# Fitting a minibinder to a tyrosine-bearing strand of a YafQ toxin

A tyrosine sits on a strand of our target, a bacterial YafQ family addiction module toxin component, with a helix on one side and more strands on the other. A 71-residue helical minibinder is modelled against this site. Every structure and outcome here is computed rather than measured.

Target: MAKYTILYHRKFVKDYEKLSNNDRLLVDEVIEKLANGEILDQKYKDHKLKGNLKDFRECHVKPDLLLMYEIQENILHLNLMRVGSHSDLFKK

Starting binder: SDEELRAEIRQLAREALAERGITDPRKVDMLEIQLYFAVRQQGVERFRRMSHEEKLEMARQQFEFARRHYQ

The predicted pose of the binder on its target:
Amino acid sequence: MAKYTILYHRKFVKDYEKLSNNDRLLVDEVIEKLANGEILDQKYKDHKLKGNLKDFRECHVKPDLLLMYEIQENILHLNLMRVGSHSDLFKK
Amino acid sequence: SDEELRAEIRQLAREALAERGITDPRKVDMLEIQLYFAVRQQGVERFRRMSHEEKLEMARQQFEFARRHYQ
Repeated sequence: MAKYTILYHRKFVKDYEKLSNNDRLLVDEVIEKLANGEILDQKYKDHKLKGNLKDFRECHVKPDLLLMYEIQENILHLNLMRVGSHSDLFKK
Repeated sequence: SDEELRAEIRQLAREALAERGITDPRKVDMLEIQLYFAVRQQGVERFRRMSHEEKLEMARQQFEFARRHYQ
């Protein structure tokens, strides 16, 4: 049993469906690690975001494939918010 | 079949929202999409082995998350 219940943001669903099959597999692997409560390897560059996104974290599934997520430890939820390139997530 | 799965998920979405007095079909549609995705990602076989109460709790959790982040 995974440690965290996974919840899917509507934007995450749309983001994920745009990914190639290979990228989906990489993302799934990282999600599994997070849902099991694993500490991500330094190569994933996992960190908190700032400003209006301060409740969220991002990690690098690969150099230009980012996963934005939130962990609510009190209720053991892993909330998946966005996934995609830097420009997909932060472009204005 | 996929049609039968979607129908079951839509019914769970209706039931979860009805517990809160919500019958708006747009909100049912939104929850169905997220639940369907979750079921496909986590395993249709696993979902089919879940009790009705476990399935309904899944729907409740997803709705509470949606409420908090989308209004």

That tyrosine is the target's Y8. The binder's helix 2 lies against it and the neighbouring target helix, which carries R10, F12, V13 and Y16. The binder's helix 4 covers target residues L7, H9, N79 and M81. Each mutant is compared with the baseline, the best design up to that point.

## Around the target's Y8 and R10

What do Q34M and Q61T do to the binder's affinity?

Result: They raise predicted affinity. In helix 2, Q34 hydrogen-bonds to the target's Y8 backbone and leans on R10; methionine keeps only the R10 contact. In helix 4, Q61 grazes the target's T5, L7 and H77, while threonine settles against L7. Nonpolar packing may outweigh the lost bond, though neither mutation is tested alone. Both enter the baseline.

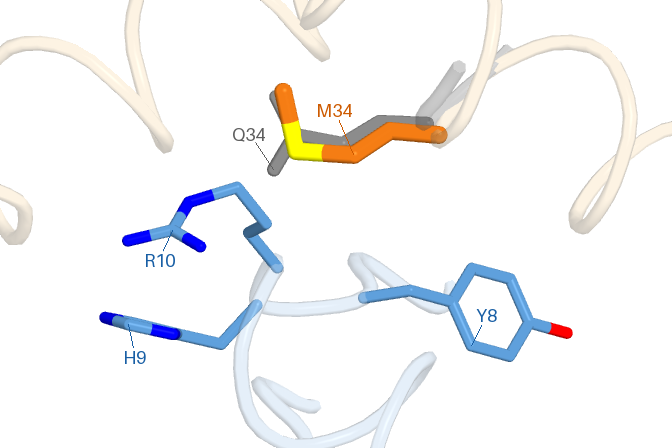
Q34M beside target Y8, H9 and R10, with the old side chain gray, the new one orange and target residues blue. Dashes in these pictures mark polar contacts in a single prediction; the text counts only contacts that most of the models share.

Is the M30Y and F65T mutant better, worse or the same?

Result: Much worse, with no reliable binding mode predicted. In the baseline, M30 rests on the target's R10, and F65 spans L7, Y8, H9, N79 and M81. Threonine is probably too small to cover that patch, although the bulkier residue at 30 may also hurt.

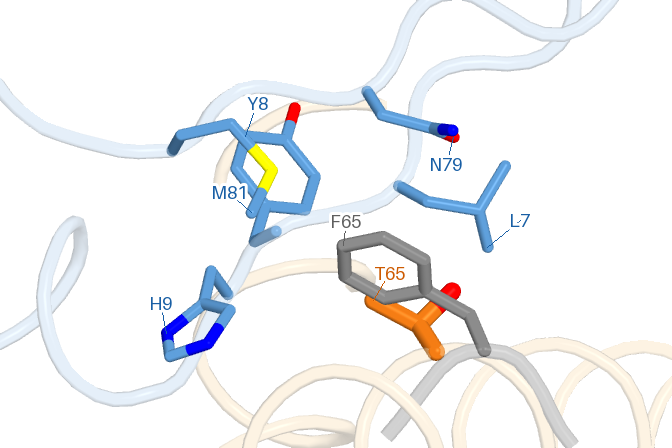
F65T laid onto the earlier pose, with target L7, Y8, H9, N79 and M81.

## The aromatic patch and its flanks

How would you characterise the effect of F37Y and Q41N?

Result: Unfavourable, as predicted binding suffers. The binder's F37 nestles among the target's Y8, F12, V13 and Y16. Tyrosine keeps Y8 and Y16 and hydrogen-bonds to E17, but leaves F12 and V13. The shorter N41 touches I6, giving up Q41's packing against Y8 and Y16 and its hydrogen bonds to Y16 and D28.

The pose also shifts. The binder's M30 moves from R10 to V13, M34 picks up Y8 and V13, and H69 leaves M81. These new contacts apparently fail to cover the losses.

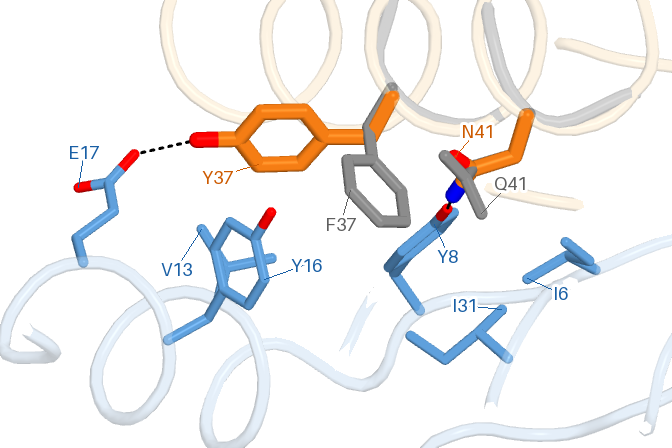
F37Y and Q41N near target I6, Y8, V13, Y16 and E17, with the old binder laid onto the new pose.

What happens to affinity with F37W and Y70L?

Result: Predicted affinity falls sharply, and the complex cannot be modelled reliably. The binder's Y70 only brushes the target's R10, so the likelier cause is tryptophan crowding the space F37 fills.

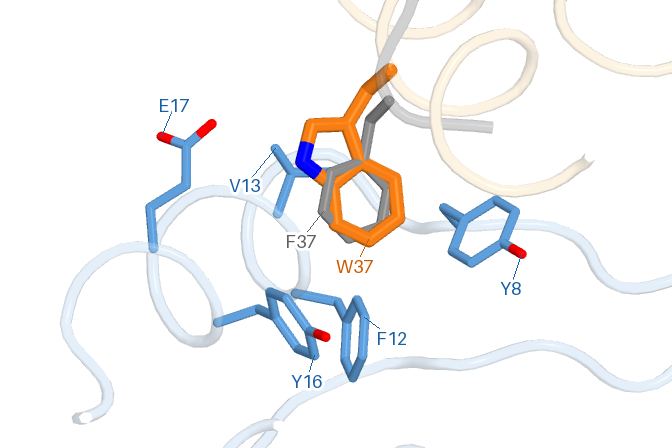
F37W among target Y8, F12, V13, Y16 and E17.

Do T61M and H69K make a better or a worse binder?

Result: Worse, by prediction. M61 only skims the target's L7 and H77, where T61 sits against L7. The binder's H69 touches H9 and M81, with a backbone hydrogen bond to H9, whereas lysine finds no lasting partner. The binder's Y70 picks up F56 and M81, apparently without compensating. A flexible, charged chain may suit this surface less than a ring.

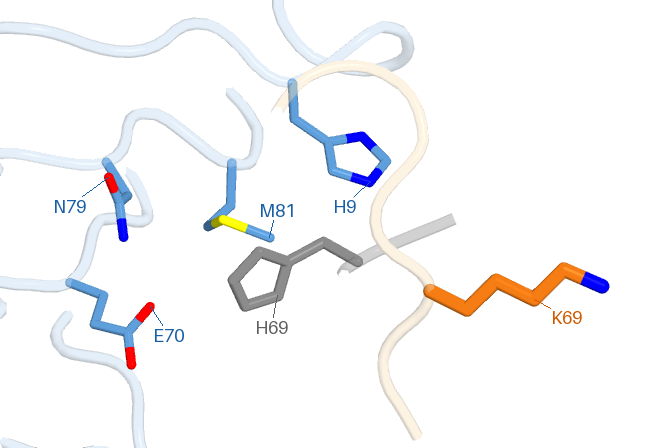
H69K near target H9, E70, N79 and M81.

What is the effect of F37M and Q62K?

Result: Strongly unfavourable for predicted binding, leaving no trustworthy pose. Methionine lacks F37's flat face for the target's aromatic residues. Lysine replaces a helix 4 glutamine that lies on the target's L7 and hydrogen-bonds to the Y8 backbone. Either change could be responsible.

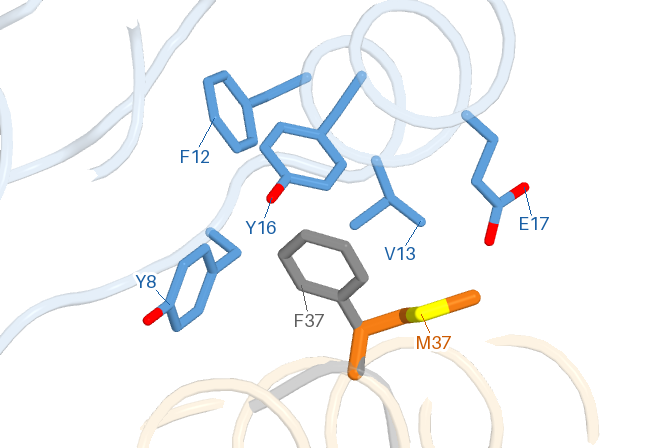
F37M laid onto the earlier pose, with target Y8, F12, V13 and Y16.

What do F37H and T61N do to affinity?

Result: They lower predicted affinity greatly, and the binder's placement becomes uncertain. Histidine keeps a ring at 37, but a smaller, more polar one. Asparagine removes the threonine methyl group near the target's L7. Both plausibly weaken nonpolar packing.

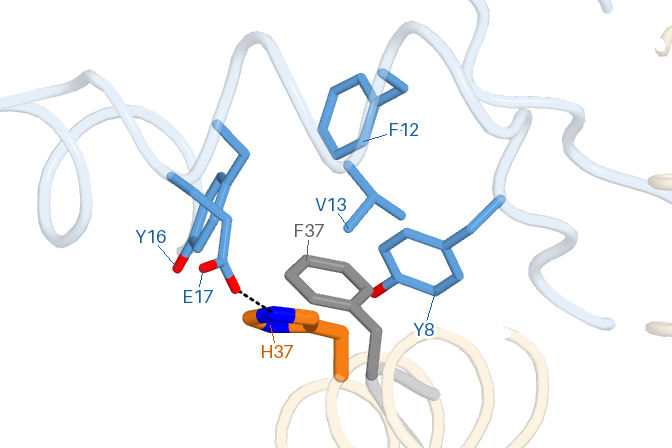
F37H among target Y8, F12, V13 and Y16.

## The rim by R10 and the strand at L7

Is the I33S and Y70F mutant better, worse or the same?

Result: It is predicted to be worse. The binder's I33 and Y70 lightly touch the target's V13 and R10 respectively, and neither replacement holds a contact. Elsewhere, the binder's M34 gains Y8 while H69 loses M81. These small changes do not clearly explain the drop.

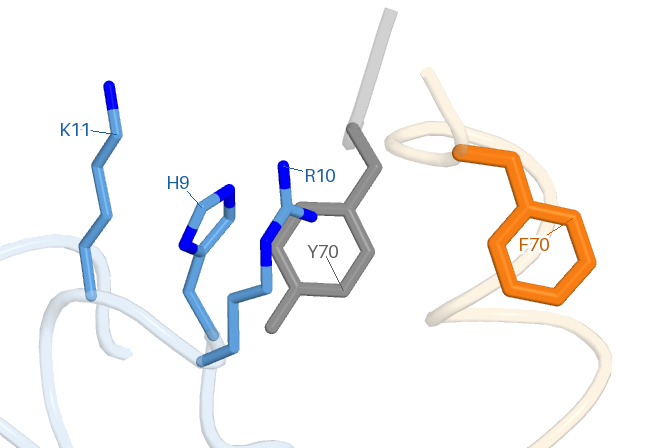
Y70F near target H9, R10 and K11.

How does binding respond to A38I and T61H?

Result: Very unfavourably in the prediction, with no dependable pose. The binder's A38 lies against the target's Y8, where a branched isoleucine may not fit. Histidine likewise adds bulk beside the target's L7.

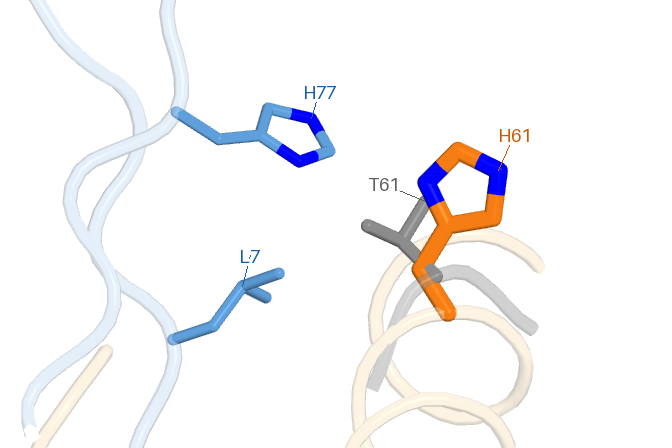
T61H beside target L7 and H77.

## Between the target's Y16 and M81

What do F37V and Q41R do to affinity?

Result: Predicted affinity drops steeply, and no convincing complex emerges. Valine probably cannot fill F37's place among the target's aromatic residues, while arginine puts a longer, charged chain where Q41 bonds to Y16 and D28.

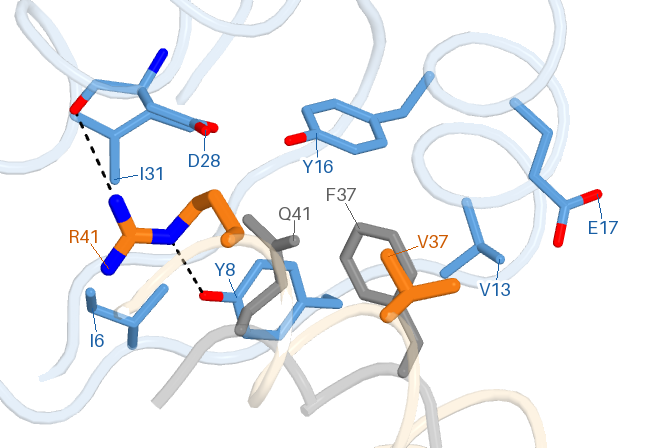
F37V and Q41R near target Y8, V13, Y16 and D28.

Are H69N and Y70F better or worse than the baseline?

Result: Far worse, with no credible pose predicted. Y70F also appears alongside I33S, where the loss is milder. That casts suspicion on removing the H69 ring from the target's H9 and M81, without proving it.

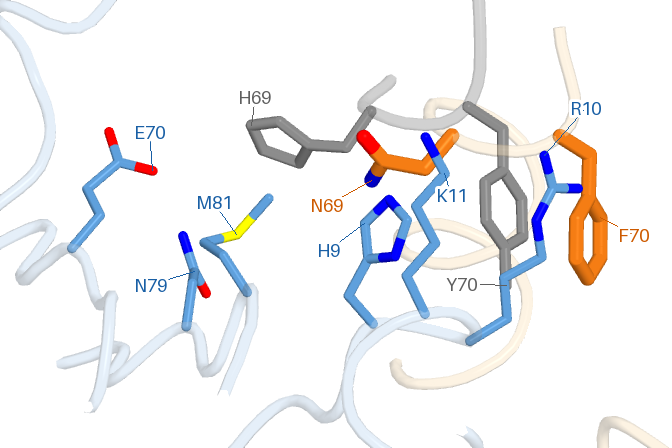
H69N and Y70F near target H9, R10, E70 and M81.

How would you describe the effect of F37V and H69G?

Result: Highly unfavourable, as predicted binding suffers badly and the pose is unresolved. Each contacting helix loses a ring, one facing the target's Y8 and Y16, the other H9 and M81. Glycine may also loosen helix 4.

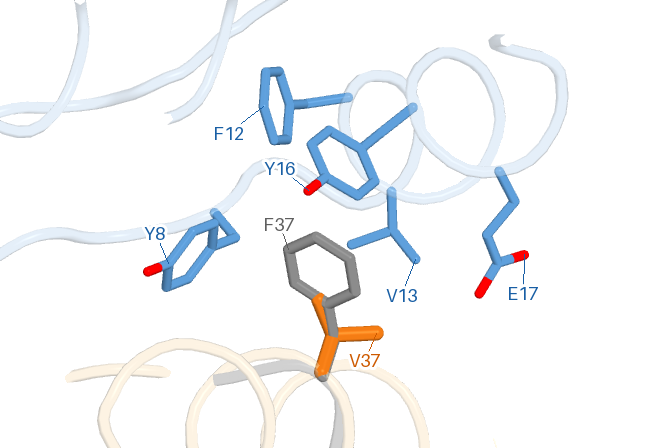
F37V laid onto the earlier pose, with target Y8, F12, V13 and Y16.

What do Q41R and Q42I do to affinity?

Result: They lower predicted affinity. R41 keeps the contact with the target's Y8 and the hydrogen bond to Y16, and forms a salt bridge with D28, but no longer packs against Y16. I42 loses Q42's faint contacts with I6 and Y8. The salt bridge seems insufficient compensation. Still, the milder drop suggests that F37V contributes heavily when paired with Q41R.

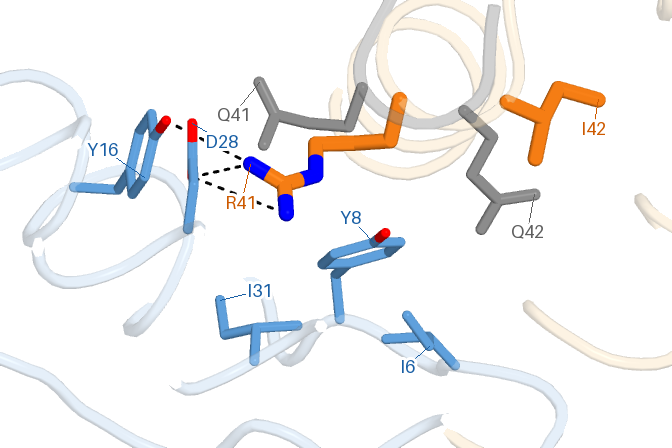
Q41R and Q42I near target I6, Y8, Y16 and D28.

## Along the target's Y8, H9 and R10

Is the M30D and H69Y mutant better, worse or the same?

Result: Better, by prediction. D30 keeps M30's contact with the target's R10 and adds a salt bridge. Y69 lacks the backbone bond to H9 but still covers H9 and M81, reaches F56 and hydrogen-bonds to E70. The binder's M34 also gains H9. Complementary charge and a longer aromatic side chain could both help, and both mutations join the baseline.

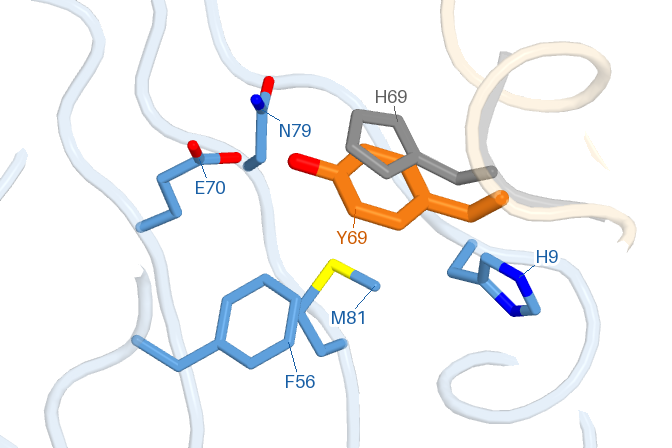
H69Y with target H9, F56, E70 and M81.

What is the effect of R14A and A38Q?

Result: Unfavourable, with weaker binding predicted. Position 14, in the binder's helix 1, makes no stable target contact either way, and Q38 touches the target's Y8 just as A38 does. The contacts leave this loss unexplained, though A38I and A38Q together hint at limited room.

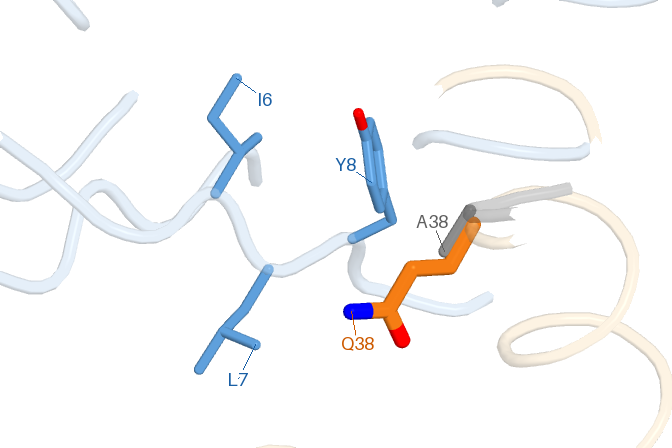
A38Q beside target I6, L7 and Y8.

What do I33L and Y70R do to affinity?

Result: They raise predicted affinity. Leucine turns I33's glancing contacts with the target's R10 and V13 into firm packing, while neither Y70 nor R70 holds onto the target. Leucine is the more plausible contributor, consistent with the drop when I33S is present, but it is not isolated. Both are kept.

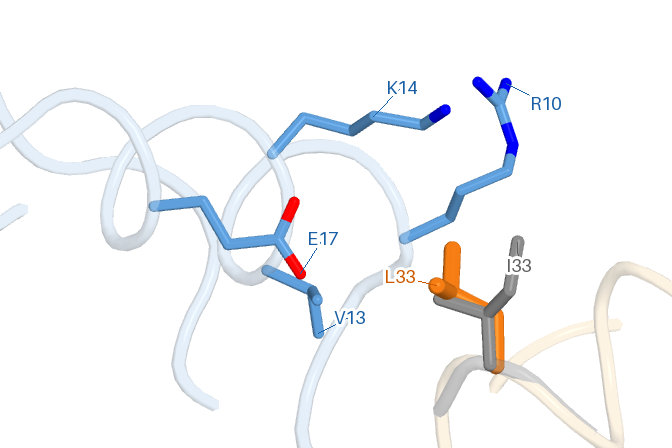
I33L near target R10, V13, K14 and E17.

## What this target wants

The best design carries M30D, I33L, Q34M, Q61T, H69Y and Y70R. It is predicted to bind far better than the start, with a confidently modelled interface.

Final binder: SDEELRAEIRQLAREALAERGITDPRKVDDLELMLYFAVRQQGVERFRRMSHEEKLEMARTQFEFARRYRQ

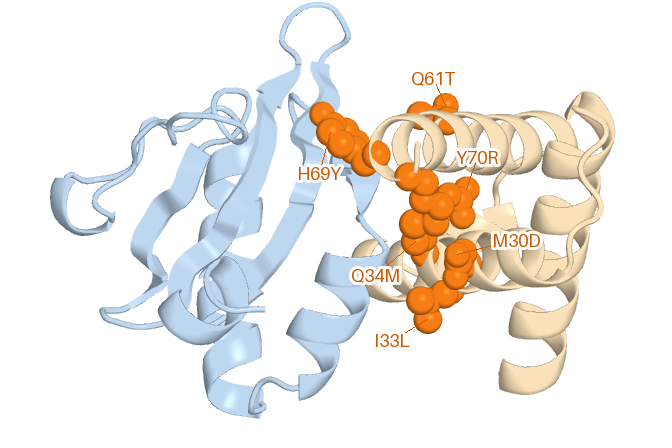
The final complex, target pale blue and binder pale orange, with side chains that differ from the start as orange spheres.

Because every mutant pairs two changes, these preferences are inferences. The predictions favour phenylalanine at binder position 37, against the target's Y8, F12, V13 and Y16, and at 65, over L7, Y8, H9, N79 and M81. They favour tyrosine at 69, covering F56 and M81 and bonding to E70. Around the target's R10, they prefer aspartate at 30, with nonpolar leucine and methionine at 33 and 34.

Small side chains fare best at 38 and 61, as alanine and threonine. Glutamines stay at 41, against Y8 and Y16, and at 42 and 62, hydrogen-bonding to Y8 and its backbone respectively. The binder's R68, never varied, bonds to the target's Q72.

The predictions argue against every tested replacement for F37, against losing the rings at 65 and 69, against extra bulk at 38 or 61, and against trading packing for a new polar bond.